The target is a HIRAN domain-containing protein from Microbacteriaceae, and the sequence used here may be just one domain of it.

Target sequence: MWPFKRRRAASSVPVGAVDLRGLESTRVRVKGTAHYVAQELRESMGGPVYVLRREPGNPHDGWALAVWWGEQRVGYVSAAKAAALSPLLDRVGDTFVVSGMGAYTNSTRLWVDLPKVPALRAFVGSRSVGGSSTF

The site combines a basic stretch near the N-terminus, a nonpolar patch on neighboring strands, and a partly helical region carrying acidic and polar side chains. The binder is a 119-residue nanobody, numbered sequentially along its chain rather than by an antibody scheme.

Starting nanobody: EVQLVESGGGVVQPGGSLRLSCAASGSDFSLYYVAWYRQAPGKQRELVALITSNGKAYSADSVKGRFTISRVNAKDTVYLQMNSLRPEDTALYYCYMMDPETGFLNSYWGQGTLVTVSS

Folding the sequences together gives this model.
């Protein structure tokens, strides 16, 4: 092969997404996975990369922060963490890339790395200053 | 560049059968999860069936017992066998391929193949 055999294609950030993987973070469990992941797939879903999507129109929680893996919603960030992060996240976008961990043998738990609030606040601040051209 | 090409769509009577094919190129197909999604006019796209890289198959409740997903890695191809077709199965059917090991960012869609079930 093997000039064509690549073990995996290079990954890329979705258009319009904000990549948070470089920020200091804490690993938390995705909530509600039993509701969103089919029973047959619970040991087969998730991996090292997830997308967080803001749902400001969520009728139950305006701070809702959904967790997606591929084209599958797999759960939500806890209400407490979402309330802390979403006001800051709304200042820079609505779709965010994070690292995490998928299911493994004898566990159906999925995990995402959420930026710590101080790191996210600094990141949000730097995008209005550090990303601008000097004029 | 990864490409997915669907085929096998067409017009069929209720109770009939079709087999959809999704052929992949440009990557090692055996590493990927593959799914079929469908979208009917005026409706949201929905998952129909999924097969993992190690061959574990799932069909959505709306098609369970009627639709079966399978894969032949030597041919870089995934199939959807659709039996006992109903008018409500009329939709554009899309192949979706995703790398679970490097993260979902390595995912791809086909262009779709139309299935029409007319009474």
């Amino acid at each position: 092969m093997w000039p064509f055999k690549r073990r995996r294609a290079a990954s890329s950030v979705p258009v319009g997404a904000v990549d948070l993987r470089g920020l200091e973070s804490t690993r938390v469990r995705v909530k509600g996975t039993a509701h969103y992941v089919a029973q047959e797939l619970r040991e087969s879903m998730g991996g090292p990369v997830y997308v967080l999507r803001r749902e400001p129109g969520n009728p139950h929680d305006g701070w809702a922060l959904a967790v997606w893996w591929g084209e599958q919603r797999v759960g939500y960030v806890s209400a407490a963490k979402a309330a802390a992060l979403s006001p800051l996240l709304d200042r820079v976008g609505d779709t965010f890339v994070v690292s995490g961990m998928g299911a493994y043998t004898n566990s159906t738990r999925l995990w995402v790395d959420l930026p710590k609030v101080p790191a996210l606040r600094a990141f949000v601040g730097s995008r209005s200053v550090g990303g601008s051209s000097t004029f | 560049e990864v490409q997915l090409v669907e085929s096998g769509g067409g017009v069929v009577q209720p109770g009939g059968s079709l087999r959809l094919s999704c052929a992949a190129s440009g990557s090692d197909f055996s590493l990927y999860y593959v799914a079929w999604y469908r979208q009917a006019p005026g409706k949201q796209r929905e998952l129909v069936a999924l097969i993992t890289s190690n061959g574990k198959a799932y069909s959505a409740d709306s098609v369970k017992g009627r639709f079966t997903i399978s894969r032949v890695n030597a041919k870089d191809t995934v199939y959807l066998q659709m039996n006992s077709l109903r008018p409500e199965d009329t939709a554009l059917y899309y192949c979706y391929m995703m790398d679970p090991e490097t993260g979902f960012l390595n995912s791809y869609w086909g262009q779709g193949t139309l299935v029409t079930v007319s009474s």

All structures and binding effects here are computed, and confirming them would take experiments.

At the outset, the binder's CDR3 spans the target's R8, V49 and W69. CDR2 lies against target E40 and L41, and framework residues reach target E71 and Q72. Each mutant adds one swap to the best design so far and is compared with it.

The Y33I mutant, changed in CDR1, is predicted to associate with the target less readily than the starting design. The tyrosine hydrogen-bonds to the backbone of target S44 and packs against both S44 and W69. Isoleucine keeps only the W69 contact, and binder E101 also loses its salt bridge to target R8. The position seems to need the reach and hydroxyl of tyrosine.

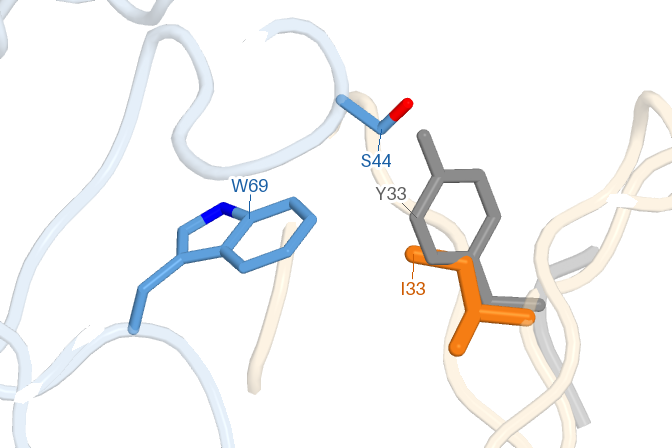
Y33I beside target S44 and W69, with the old side chain in gray, the new one in orange and target residues in blue. Only one of the repeated predictions is pictured each time, with dashes for its possible hydrogen bonds; only those that persist from model to model count as bonds in the text.

With K56R in CDR2, predicted affinity stays about where it was. Lysine hydrogen-bonds to the backbone of target E40, whereas arginine bonds to S44 in a shifted pose. Binder D99 and E101 both lose their salt bridges to target R8. Either long, basic side chain can evidently find a polar partner here, and the lysine stays.

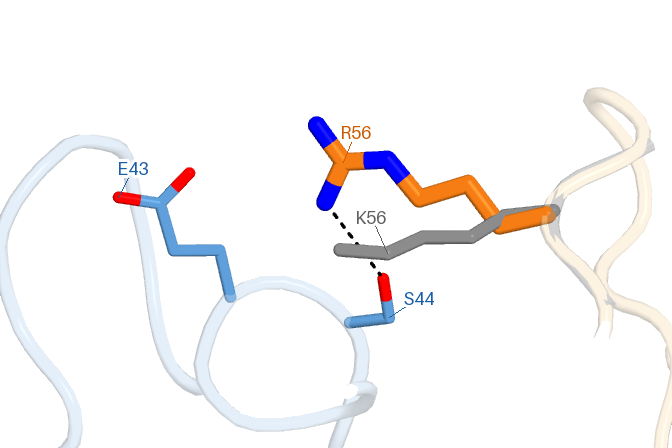
K56R near target E43 and S44, with the old binder laid onto the new pose.

For F104A in CDR3, the computed call on binding is favorable. Phenylalanine rests against target V49, Y50, V51, W69 and G70, while alanine only grazes G70. The lost contacts do not explain the gain, though the ring may have crowded the loop against this surface. This mutant becomes the best design so far.

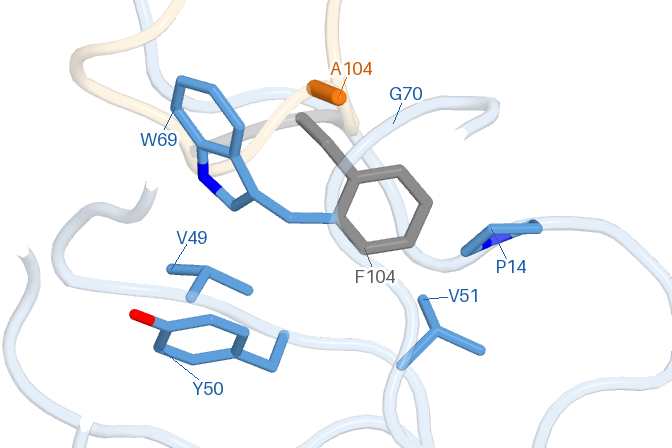
F104A with target P14, V49, Y50, V51, W69 and G70.

L105N, next along CDR3, behaves in the model as a weaker binder. Leucine sits among target P14, V49 and V97. Asparagine keeps P14, packs on S12 and hydrogen-bonds to its backbone, but leaves both valines. Binder L50 and K56 also lose their packing on target L41 and E40. One hydrogen bond is probably poor compensation for uncovering a hydrophobic patch.

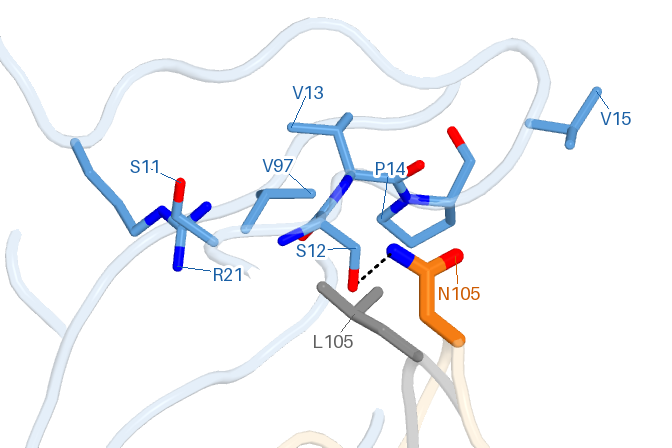
L105N among target S11, S12, V13, P14, V15, R21 and V97.

The CDR3 mutant G103I is expected to bind less tightly than the best design so far. Glycine only brushes target V49, W69 and G70, and isoleucine makes firmer contact with the latter two. However, binder M98 comes away from target G70, and binder K56 no longer packs on target E40. A bulky, branched side chain may fit here only by displacing other parts of the interface.

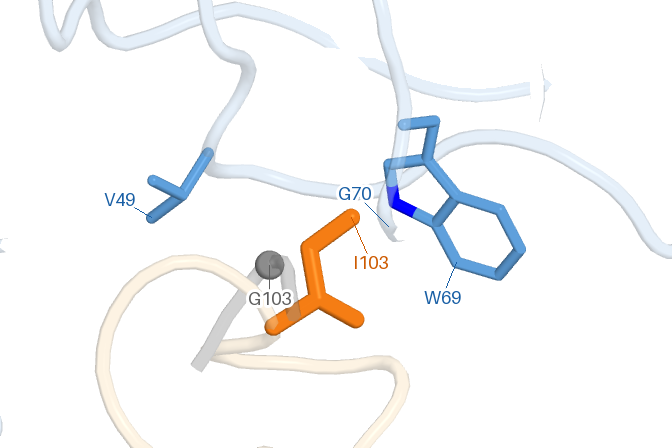
G103I next to target V49, W69 and G70.

N54D in CDR2 improves the predicted affinity. Neither asparagine nor aspartate holds a steady contact with the target, so direct contacts offer no explanation. The added negative charge might act at long range or influence the loop's shape. The swap is carried forward alongside F104A.

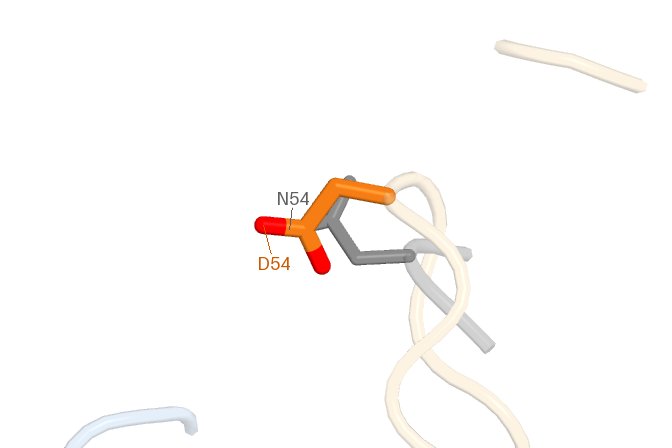
N54D, with no target residue close enough to be drawn.

The M98Q mutant, changed in CDR3, is modelled as engaging the target less readily. Methionine lies against target W69 and G70, whereas glutamine only skims those residues and E71. Binder D28 also loses its contact with target R6, and binder Y96 its contact with target G70. The two side chains are similar in length, which suggests that the tryptophan prefers a nonpolar neighbor to an amide.

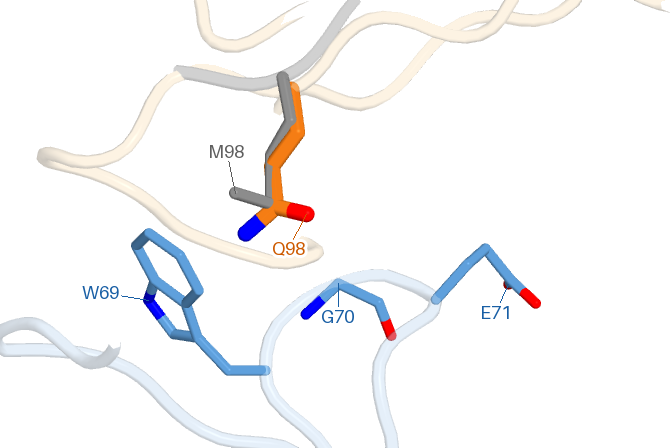
M98Q facing target W69, G70 and E71.

With P100L in CDR3, affinity is expected to fall sharply. Both proline and leucine pack on target W69, and the losses appear elsewhere. Binder D28 and L31 come off target R6 and R8, and binder K56 loses its hydrogen bond to the backbone of target E40. Proline's rigid ring probably holds CDR3 in a shape that lets the other loops seat properly.

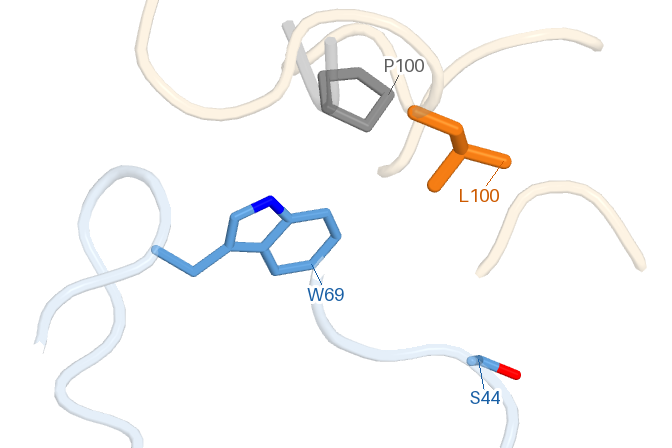
P100L alongside target S44 and W69.

For T52Y in CDR2, the computed verdict is strongly unfavorable. Threonine is scarcely in contact with target S44, while tyrosine packs against it and hydrogen-bonds to its backbone. But the pose shifts, and binder Y33 loses its own bond to that backbone. Binder D28 leaves target R6, and binder D61 ends up near the like-charged target E40. The new ring appears to compete for a spot that Y33 already serves.

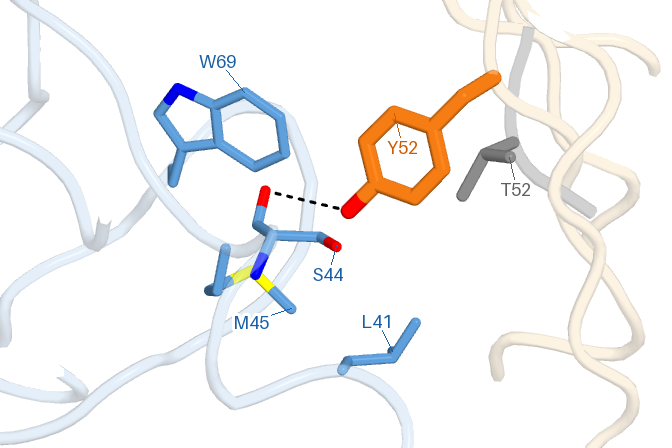
T52Y with target L41, S44, M45 and W69.

T102V in CDR3 comes out of the calculation as a poorer binder. Threonine packs against target S11, whereas valine has only glancing contact with S11 and V49. The swap replaces a hydroxyl with a methyl at nearly constant size, so polarity is the likely advantage beside this serine.

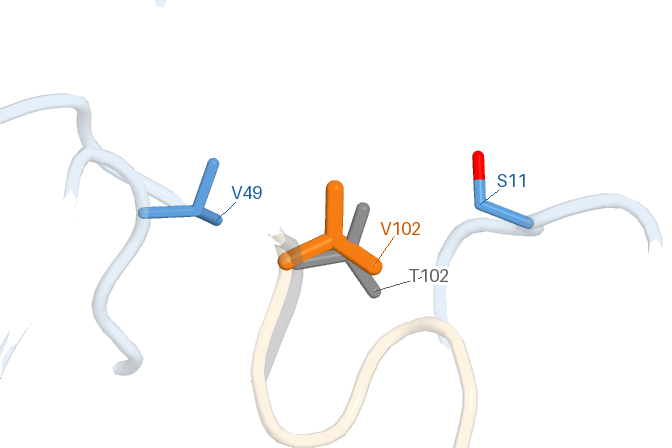
T102V near target S11 and V49.

The CDR3 mutant G103A is predicted to bind more tightly than the best design so far. Where glycine only grazes target W69 and G70, alanine packs on W69, and binder L105 gains a contact with target V13. Given the isoleucine result, there seems to be room for a methyl group but not for a large branched side chain. Alanine may also steady the loop. The swap joins F104A and N54D.

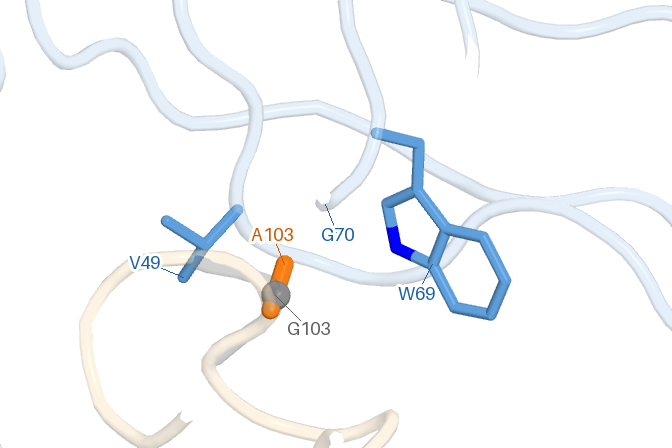
G103A beside target V49, W69 and G70.

E101M in CDR3 diminishes the predicted affinity. In this background, glutamate makes only light contact with target R8, P48 and V49, and methionine packs on P48. That firmer contact does not account for the decline. Removing a negative charge near the target's basic stretch may cost more than the packing returns.

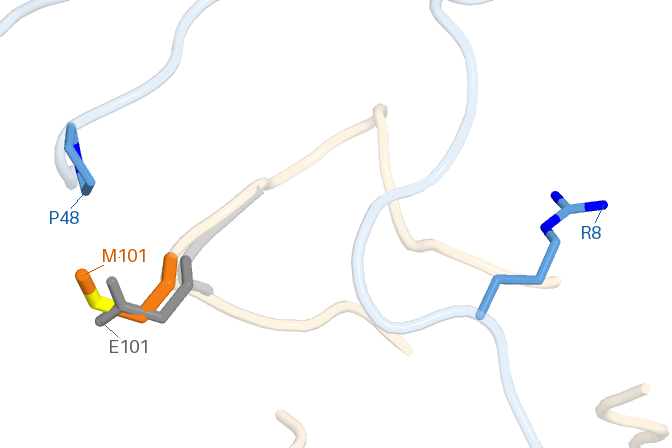
E101M with target R8 and P48.

The Y96K mutant, changed at the base of CDR3, is computed to associate far less readily. Tyrosine lies against target E71 and hydrogen-bonds to its backbone. Lysine bonds to the backbone of target G70 instead and forms no salt bridge with E71. Binder V2 and Y32 gain contacts with target A9, and binder E101 with target R8, but binder L105 and W109 lose target V13 and E71. The ring seems to help organize the packing around that glutamate.

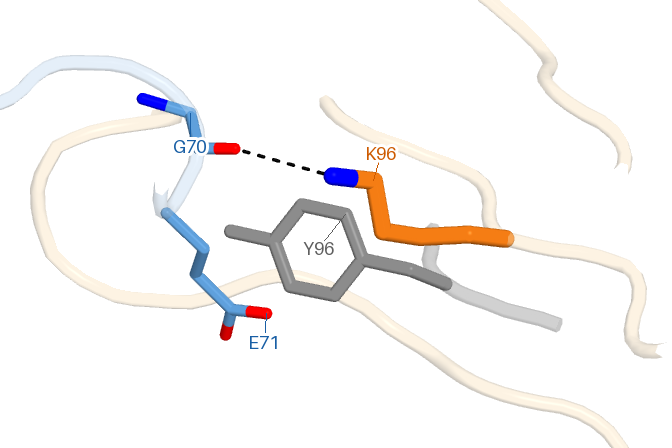
Y96K by target G70 and E71.

With Y96R, affinity is likewise expected to drop steeply. The model cannot settle on a reliable pose, so no arginine contacts can be set against the tyrosine's packing and backbone bond at target E71. Both basic replacements suggest that an opposite charge is no substitute for the tyrosine.

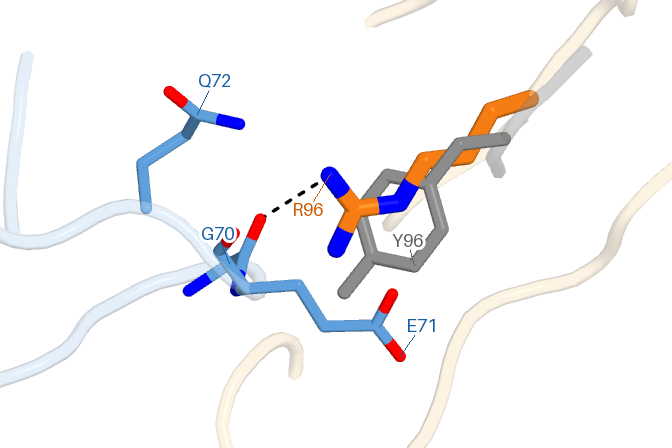
Y96R near target G70, E71 and Q72.

For D28E in CDR1, the computed effect on binding is roughly neutral. Aspartate packs on target K5 and R6. The longer glutamate gives up K5 but adds a salt bridge to R6, and binder E101 gains contact with target R8. These changes may offset each other, and the aspartate is kept.

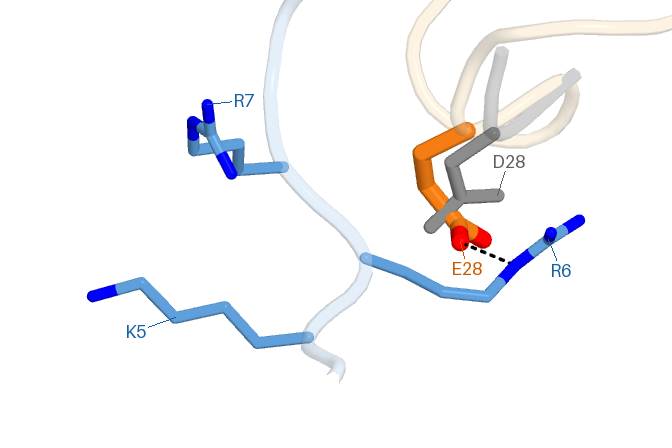
D28E against target K5, R6 and R7.

The best design overall carries N54D, G103A and F104A. It is predicted to bind far better than the starting nanobody, and its interface is modelled with confidence.

Final nanobody: EVQLVESGGGVVQPGGSLRLSCAASGSDFSLYYVAWYRQAPGKQRELVALITSDGKAYSADSVKGRFTISRVNAKDTVYLQMNSLRPEDTALYYCYMMDPETAALNSYWGQGTLVTVSS

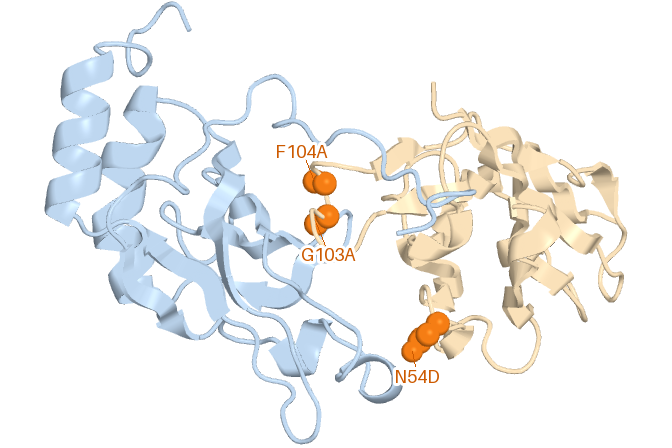
The final complex, with the target in pale blue, the binder in pale orange and the side chains that differ from the start as orange spheres.

The predictions favor a compact, nonpolar CDR3 surface against target W69, built from binder M98, a rigid P100 and a small A103, with alanine preferred to phenylalanine at 104. Binder L105 supplies a hydrophobic side chain for target V13, P14, V49 and V97. Tyrosines at binder positions 33 and 96 combine packing with backbone hydrogen bonds at target S44 and E71. Binder Y37, Y58, K64 and W109 also contact the region around target E40 and E71, though their contributions are untested.

Acidic binder residues appear to suit the target's basic stretch: either acid serves at 28, D99 pairs with target R8, and glutamate does better than methionine at 101. Threonine is favored at binder position 102, as is aspartate at 54 for reasons that remain unclear, while 56 accepts lysine or arginine. The predictions argue against bulk at 52, 103 and 104, polar amides at 98 and 105, basic residues at 96, and giving up Y33 or P100. A new local contact is not enough when it comes with losses elsewhere in the interface.